Side-chain swaps in a minibinder against NifU

The target is the nitrogen fixation protein NifU from Carnobacteriaceae, possibly a single domain of it.

Target sequence: MGLSKLDQLYRQVILDHSQHPHHYGKLDESTRTIELNNPTCGDVIQLHFLIEDDRITDIRFSGHGCTISKASASMMTDLMVGKTLEEALQLEKQFSLLVQGEEVQDVEELGDAVLLSGVAKFPARIKCATLSWKALEKALAE

Starting binder sequence: SEEERYRRRIRRMIRILEEIVRYLKRERKKYPDRVKVVFLIALAKYLLRMLRRELRKIEEGADFEELRARIDEYLDQAVAIADAFIELRR

The predicted pose of the binder on its target:
């Protein structure tokens, strides 16, 4: 028995985000920037934020990474546009719980990122999935 | 023609997936496994984009035989979503 049709489909969505990432690039004038790396897998991510009145009005990412880290960043940036800093930090917390296999209260607010819930079965992939989200947490926790 | 039959199948499946997404968005709090509900919504929305894209390619004159295998795969995946939806409602 091969992979289920649904297993194949969610992996295709992840691949599509990795190959055609949303919000990819840099901002010429950004309010905050951050770079974070994962020495375990060698992934590097850069985030650029435009923050106005405690709200993320634009966010971009760049860097080098595996399929999971790029897909996660693509999904994360889609989610975070328009969020207040407090909302963004709450979503980061909920995503971290999701990928660790823990209970998530407002899972519907995670959008496409919910498709990464399966990484909980592969602990080595959790760090790849969370890299962009932790970079966001660090940038916003000033 | 076979191409016309495929266009009808694609359109029908698009309507089914749209109804599933509308239903799950409206009724999601009825279901204890909310991660599974949101997971199905995300998958259904992805397939809607893919099926709409393939339908556009056919209407724009793309070689139907080059698209057939991919369309068959998407239609099979859409059936799997419909099956998962039926099972969820039990």
């Amino acid at each position: 028995m091969g992979l289920s049709k649904l297993d194949q489909l969610y992996r295709q969505v992840i691949l599509d985000h990795s190959q055609h990432p949303h919000h990819y690039g840099k901002l010429d004038e950004s309010t905050r920037t951050i770079e974070l790396n994962n020495p375990t897998c060698g992934d590097v991510i850069q985030l650029h934020f435009l923050i106005e009145d405690d709200r993320i009005t634009d966010i971009r990412f760049s860097g080098h990474g595996c399929t999971i880290s790029k897909a996660s960043a693509s999904m994360m940036t889609d989610l975070m546009v328009g969020k207040t800093l407090e909302e963004a930090l709450q979503l980061e917390k909920q995503f971290s719980l999701l990928v660790q296999g823990e209970e998530v209260q407002d899972v519907e607010e995670l959008g496409d990122a919910v498709l990464l819930s399966g990484v909980a079965k592969f602990p080595a992939r959790i760090k790849c999935a969370t890299l962009s989200w932790k970079a966001l947490e660090k940038a916003l926790a000033e | 023609s076979e191409e016309e039959r495929y266009r009808r199948r694609i359109r029908r499946m698009i309507r089914i997936l749209e109804e599933i997404v509308r239903y799950l968005k409206r009724e999601r709090k009825k279901y204890p496994d909310r991660v599974k509900v949101v997971f199905l919504i995300a998958l259904a929305k992805y397939l809607l984009r893919m099926l709409r894209r393939e339908l556009r390619k056919i209407e724009e004159g793309a070689d139907f035989e080059e698209l057939r295998a991919r369309i068959d795969e998407y239609l099979d995946q859409a059936v799997a979503i419909a099956d998962a939806f039926i099972e969820l409602r039990r």

Every structure and outcome here is computed, and nothing about binding has been measured.

Step 1. The binder takes methionine in place of Arg34 and leucine in place of Tyr46, for a large predicted loss. On the binder's second helix, Tyr46 originally rests against target Leu9, Val13 and Asp16, while Arg34 only grazes the target. The variant cannot be placed reliably, so the cause is unclear. The starting design remains the baseline.

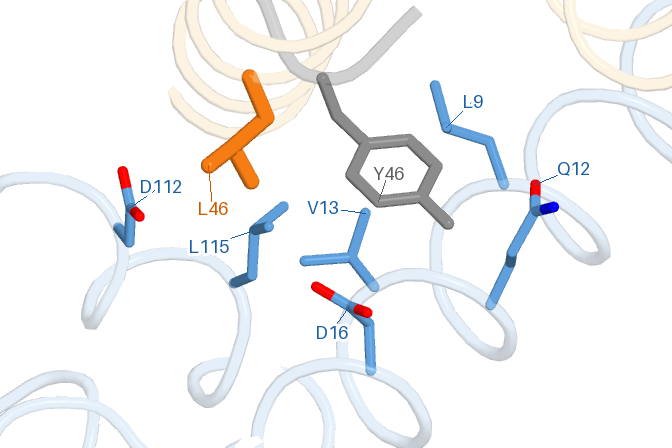
Leucine in place of binder Tyr46, near target Leu9, Val13 and Asp16, with the old side chain gray, the new one orange and target residues blue. Here and below, any dashes link polar atoms that lie close in one sampled model; the discussion ignores those that don't recur across predictions.

Step 2. Histidine in place of Leu40, with phenylalanine in place of Tyr46, is predicted to be harmful. Phe46 keeps the tyrosine's partners and adds target Gln12, while His40 gives up a faint touch on target Leu6. These contacts do little to explain the loss.

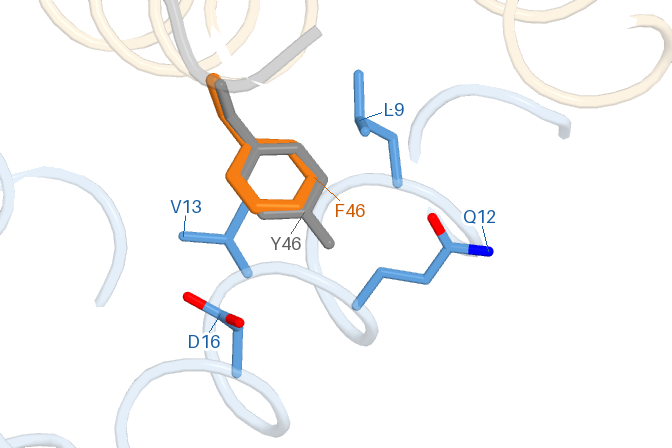
Phenylalanine in place of binder Tyr46, beside target Leu9, Gln12, Val13 and Asp16.

Step 3. Leucine in place of Ile16, again with phenylalanine in place of Tyr46, is predicted to be harmless but no better, and the baseline stays. Binder position 16 makes no lasting target contact, and Phe46 sits as in step 2. The tyrosine hydroxyl therefore seems dispensable, which points to His40 as the earlier liability.

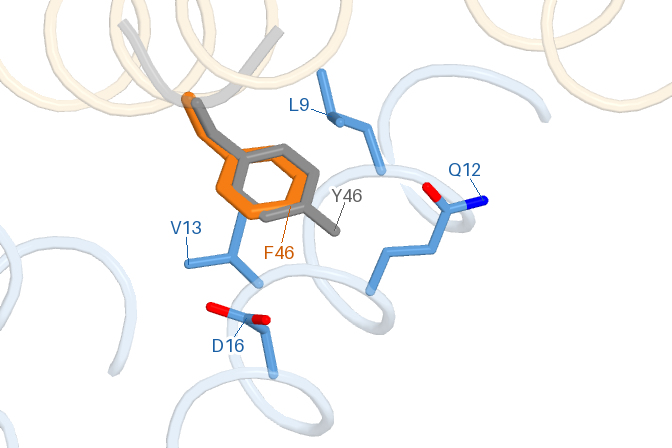
Phenylalanine in place of binder Tyr46, with target Leu9, Gln12, Val13 and Asp16.

Step 4. With serine in place of Arg34 and isoleucine in place of Val38, the modelled interface deteriorates. Ile38 meets the same target residues as valine: Val107, Glu108 and Val114. Ser34 makes no stable contact, however, and binder Val35 leaves target Leu98. Either the added bulk or the missing arginine may unsettle this patch.

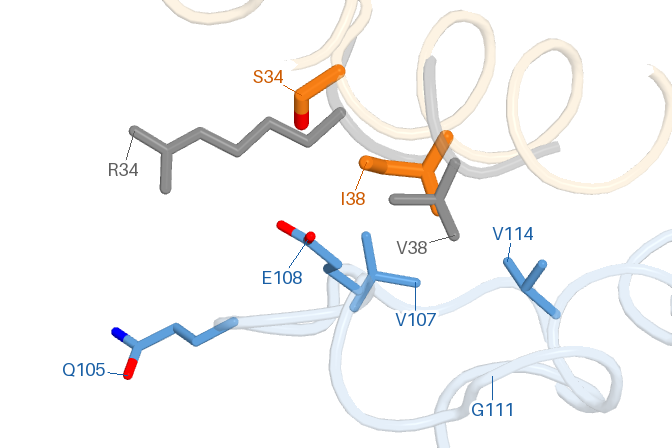
Isoleucine in place of binder Val38 and serine in place of Arg34, near target Val107, Glu108 and Val114.

Step 5. Isoleucine in place of Val35 and arginine in place of Ile81 come out far behind in the prediction. The original residues cover target Leu98 and Leu9 respectively, and the variant finds no dependable binding position. A charge beside the nonpolar Leu9 is a plausible but unproven cause.

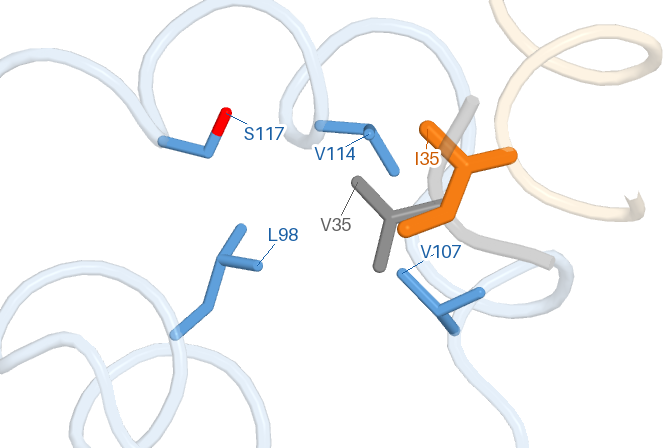
Isoleucine in place of binder Val35, near target Leu98, Val107 and Val114.

Step 6. Arginine in place of Ala42 and phenylalanine in place of Gln77 bring a large predicted gain. Where alanine reaches only target Leu115, Arg42 also lies along Gly111 and Val114 and forms a salt bridge with Asp112. Arginine suits such a site, having a nonpolar stem and a charged tip. On the binder's third helix, Phe77 extends coverage from target Leu9 to Lys5 and Gln8. Either swap may contribute, and both enter the baseline.

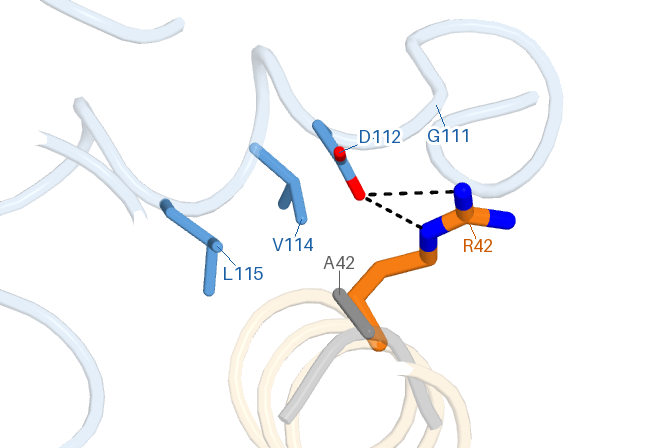
Arginine in place of binder Ala42, with target Gly111, Asp112, Val114 and Leu115.

Step 7. Alanine in place of Asp76, with leucine in place of Phe77, is expected to reduce affinity sharply. Leu77 holds target Lys5 and Leu9 but not Gln8, and Ala76 removes a negative charge near Lys5. Both the lost ring and the lost charge could matter.

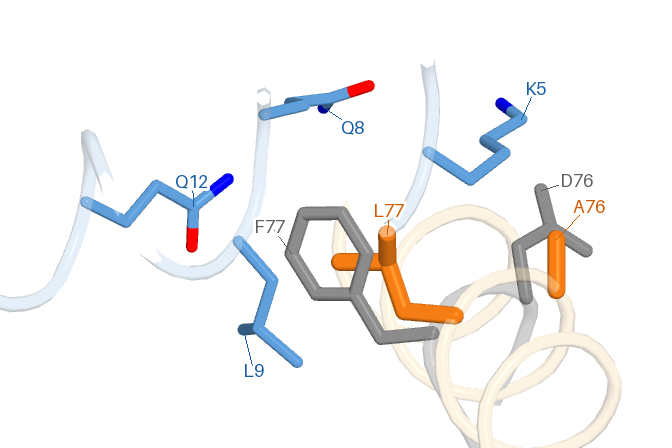
Leucine in place of binder Phe77 and alanine in place of Asp76, near target Lys5, Gln8 and Leu9.

Step 8. Lysine in place of Arg28 and tyrosine in place of Ala80 give a large predicted loss. Lys28 preserves the salt bridge to target Glu108. Ala80 fits against target Lys5 and Leu6, whereas Tyr80 trades Leu6 for Gly2, suggesting that the ring is too big for the alanine's space.

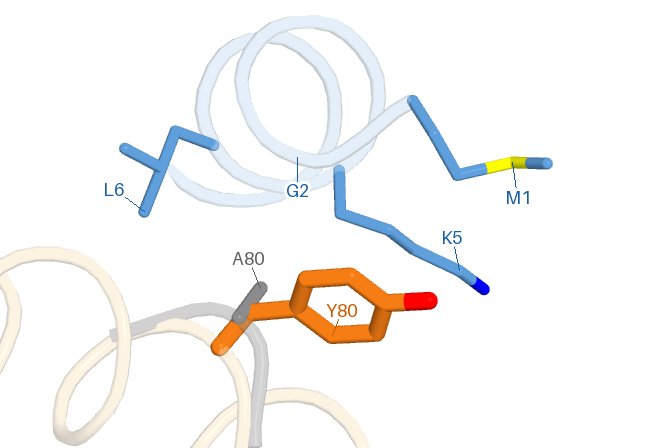
Tyrosine in place of binder Ala80, near target Gly2, Lys5 and Leu6.

Step 9. The modelled interface deteriorates badly with leucine in place of Phe77 and glutamine in place of Ile81. This time Leu77 misses target Lys5, and the polar Gln81 only brushes Leu9, which isoleucine packs against. Both swaps probably weaken the cover over this target helix.

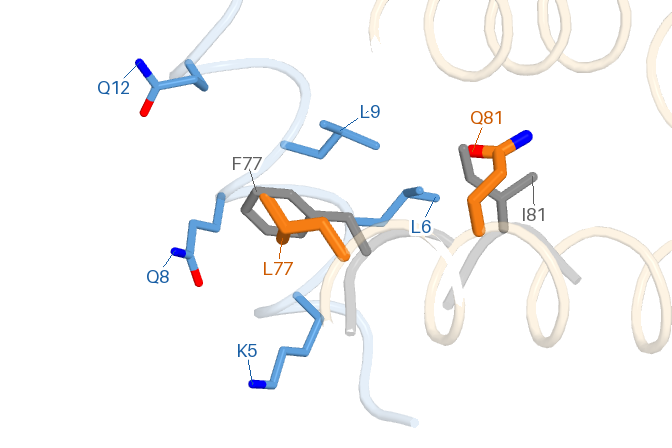
Leucine in place of binder Phe77 and glutamine in place of Ile81, near target Lys5, Gln8 and Leu9.

Step 10. Isoleucine in place of Leu43, with leucine in place of Ala84, is predicted to be very harmful. Ile43 retains target Leu9 and Leu115 but loses Tyr10, perhaps because branching near the backbone changes its reach. Leu84 makes fuller contact with target Leu6, which may amount to crowding.

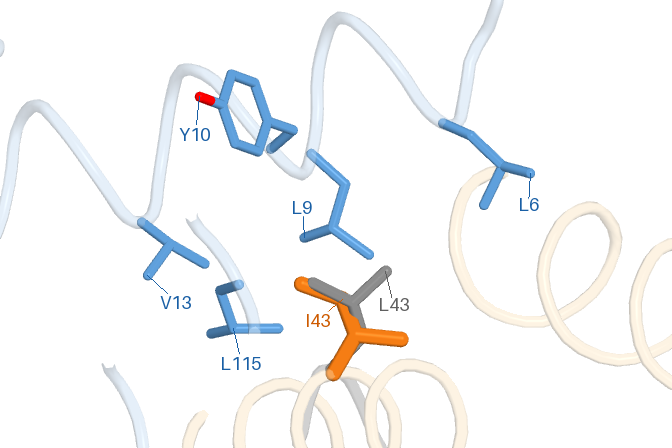
Isoleucine in place of binder Leu43, among target Leu6, Leu9, Tyr10 and Leu115.

Step 11. Leucine in place of Arg28 and glutamate in place of Asp76 are expected to enhance affinity. Leu28, on the binder's first helix, replaces the salt bridge to target Glu108 with simple packing. Glu76, one carbon longer than aspartate, turns a marginal contact with target Lys5 into a salt bridge. Binder Val35 also reaches target Val107. The pair joins the baseline, with the credit undivided.

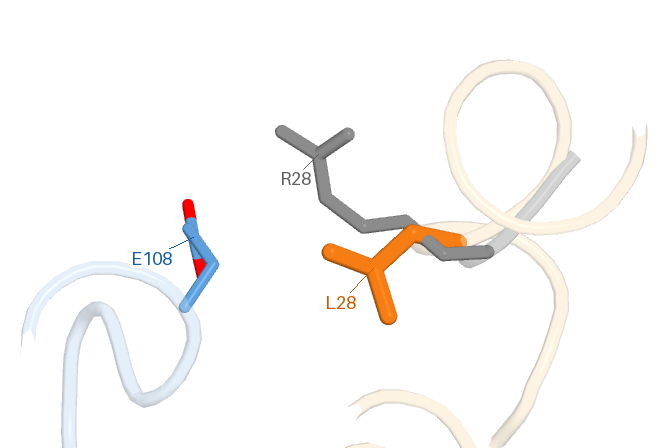
Leucine in place of binder Arg28, beside target Glu108.

Step 12. A predicted loss follows from threonine in place of Val38 and tyrosine in place of Glu76. Thr38 keeps valine's partners but brings a hydroxyl to the nonpolar target Val107 and Val114. Tyr76 still lies against target Lys5, without the salt bridge. Either mismatch could be responsible.

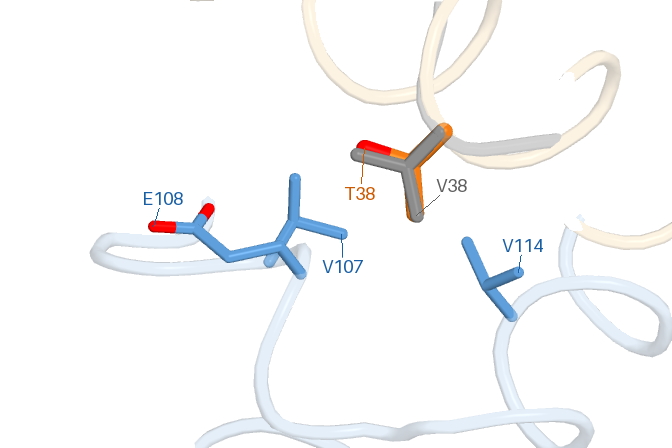
Threonine in place of binder Val38, with target Val107, Glu108 and Val114.

Step 13. Asparagine in place of Phe39 and histidine in place of Phe77 come out behind in the prediction. Asn39 keeps contact with target Tyr10 and Leu115 and gains hydrogen bonds to Tyr10, Ser117 and the Leu115 backbone. His77 retains only target Leu9. The new bonds apparently cannot repay the lost phenylalanine packing.

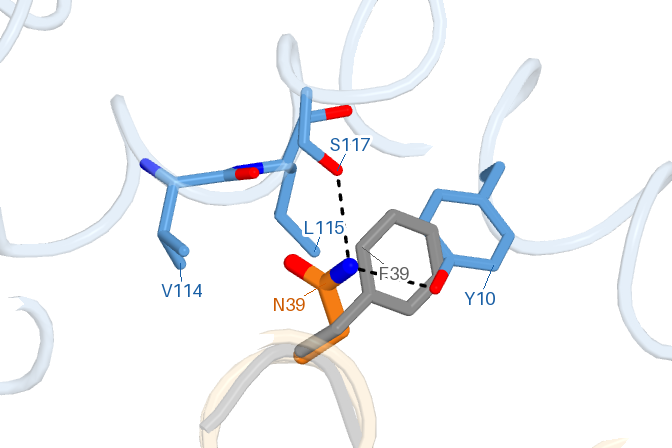
Asparagine in place of binder Phe39, with target Tyr10, Val114, Leu115 and Ser117.

Step 14. Arginine in place of Leu28, with methionine in place of Ala84, is expected to reduce affinity. The salt bridge to target Glu108 returns, and Met84 presses on target Leu6. As in step 10, more bulk at binder position 84 accompanies a loss, although the arginine may share the blame.

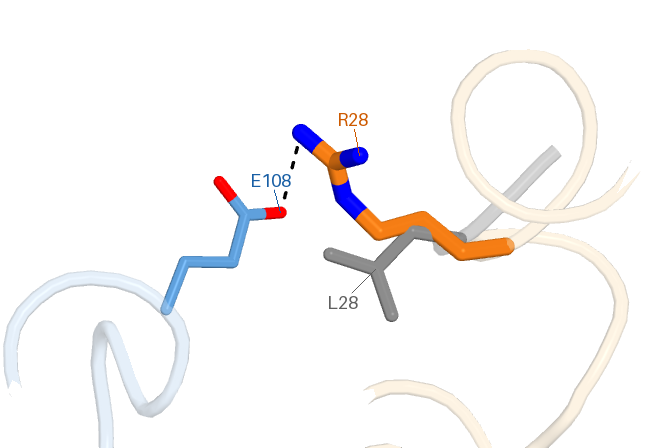
Arginine in place of binder Leu28, beside target Glu108.

Step 15. Glutamine in place of Tyr46 and methionine in place of Phe77 produce a large predicted loss. Gln46 keeps target Val13 but forfeits Leu9 and the hydrogen bond that tyrosine makes to Asp16 in this baseline. Met77 misses target Lys5. Flexible chains seem poor substitutes for one or both rings.

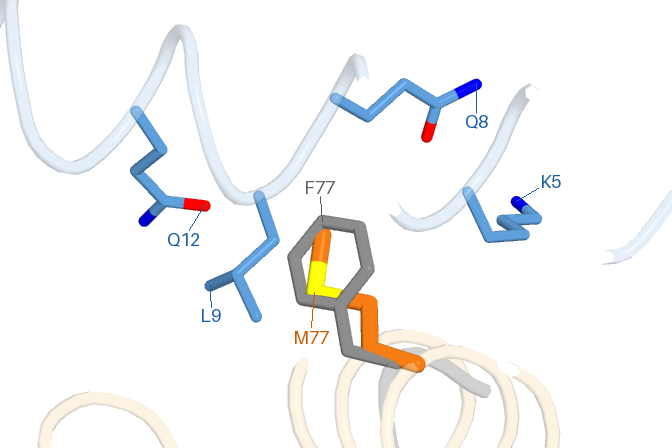
Methionine in place of binder Phe77, near target Lys5, Gln8, Leu9 and Gln12.

Step 16. Threonine in place of Leu40, with serine in place of Ile81, is predicted to be harmful. Thr40 loses a slight contact with target Leu6, and the short Ser81 no longer packs against Leu9. Together with steps 5 and 9, this suggests that binder position 81 needs a nonpolar side chain.

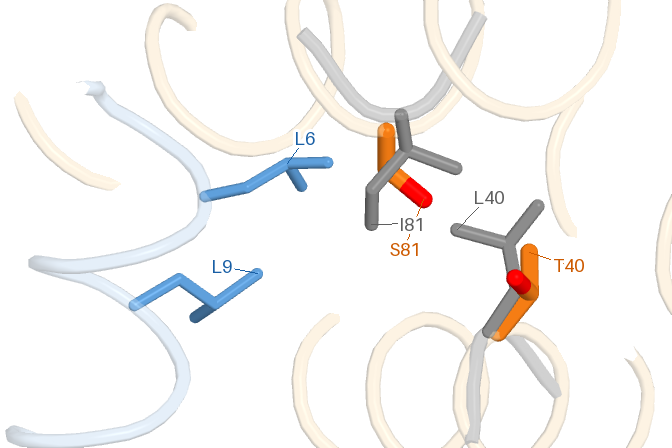
Serine in place of binder Ile81 and threonine in place of Leu40, near target Leu6 and Leu9.

Step 17. With tyrosine in place of Phe39 and histidine in place of Tyr46, the modelled interface improves. Tyr39 keeps a ring against target Tyr10 and Leu115. His46 stays on target Val13 and switches its hydrogen bond from Asp16 to Asp112, already the partner of binder Arg42. Binder Met50 now covers target Leu9, and binder Glu73 hydrogen-bonds to target Gln12. The rearrangement may explain the gain, though neither swap is tested alone. Both enter the baseline.

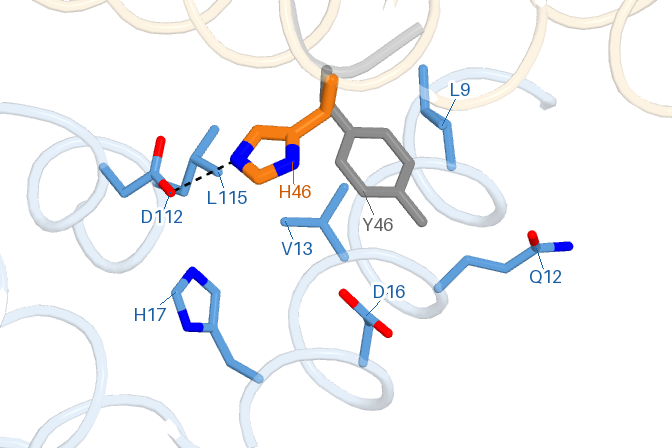
Histidine in place of binder Tyr46, with target Leu9, Val13, Asp16 and Asp112.

Step 18. Tryptophan in place of Leu47 and serine in place of Tyr74 come out far behind in the prediction. Trp47 spreads from target Leu9 onto Gln12 and Val13, but binder His46 loses target Asp112 and binder Met50 leaves Leu9. The large ring probably displaces its neighbours. Ser74 also gives up a light touch on Gln12.

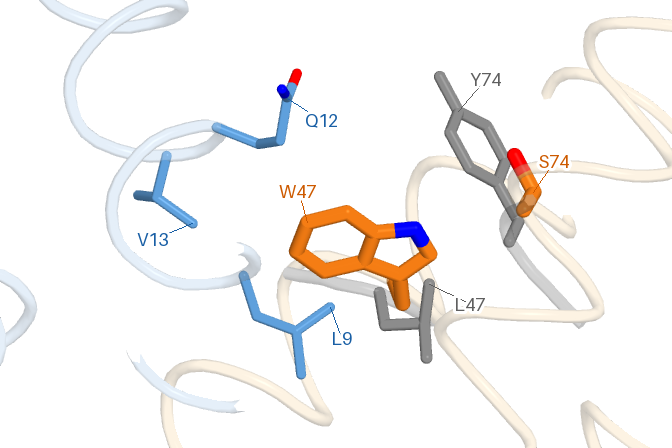
Tryptophan in place of binder Leu47 and serine in place of Tyr74, near target Leu9, Gln12 and Val13.

Step 19. Phenylalanine in place of Arg42 and glycine in place of Ala80 give a predicted loss. Phe42 covers the same target residues as arginine but cannot form the salt bridge with Asp112. Gly80 scarcely reaches target Lys5 and Leu6, and may also loosen the binder's helix.

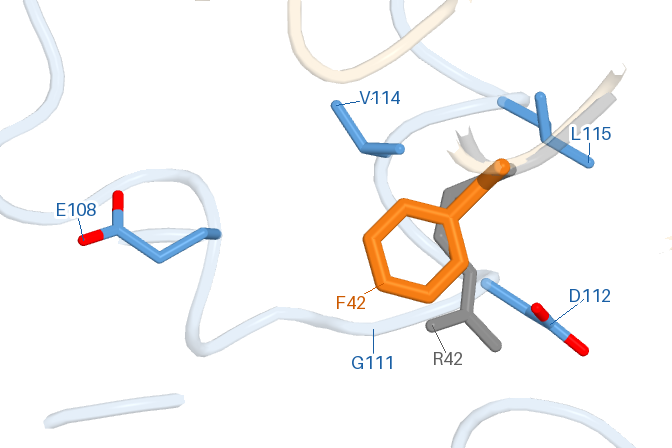
Phenylalanine in place of binder Arg42, with target Gly111, Asp112, Val114 and Leu115.

The best design overall is the baseline from step 17, which carries Leu28, Tyr39, Arg42, His46, Glu76 and Phe77. It comes out far ahead of the start in the prediction, with a confidently modelled interface.

Final binder sequence: SEEERYRRRIRRMIRILEEIVRYLKRELKKYPDRVKVVYLIRLAKHLLRMLRRELRKIEEGADFEELRARIDEYLEFAVAIADAFIELRR

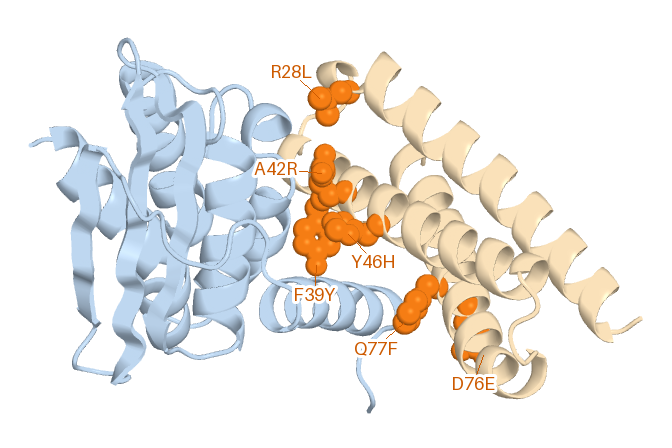
The final complex, with the target pale blue, the binder pale orange and side chains that differ from the start as orange spheres.

Since every swap comes paired, preferences at single positions are inferences. The predictions favor close nonpolar cover of target Leu6, Leu9, Tyr10 and Leu115, supplied by binder Leu43, Leu47, Ile81, a small Ala80 and aromatic rings at positions 39 and 77. Binder Val35 and Val38 suit the patch formed by target Leu98, Val107 and Val114, with Leu28 resting on Glu108. Around this core, the predictions favor polar partners of the right reach: binder Arg42 and His46 for target Asp112, and binder Glu76 for target Lys5.

They disfavor polar residues at binder positions 40 and 81, added bulk at 47, 80 and 84, and replacement of Phe77 or Leu43 with the alternatives tried. An extra hydrogen bond or a wider footprint appears to offer little when it costs existing packing.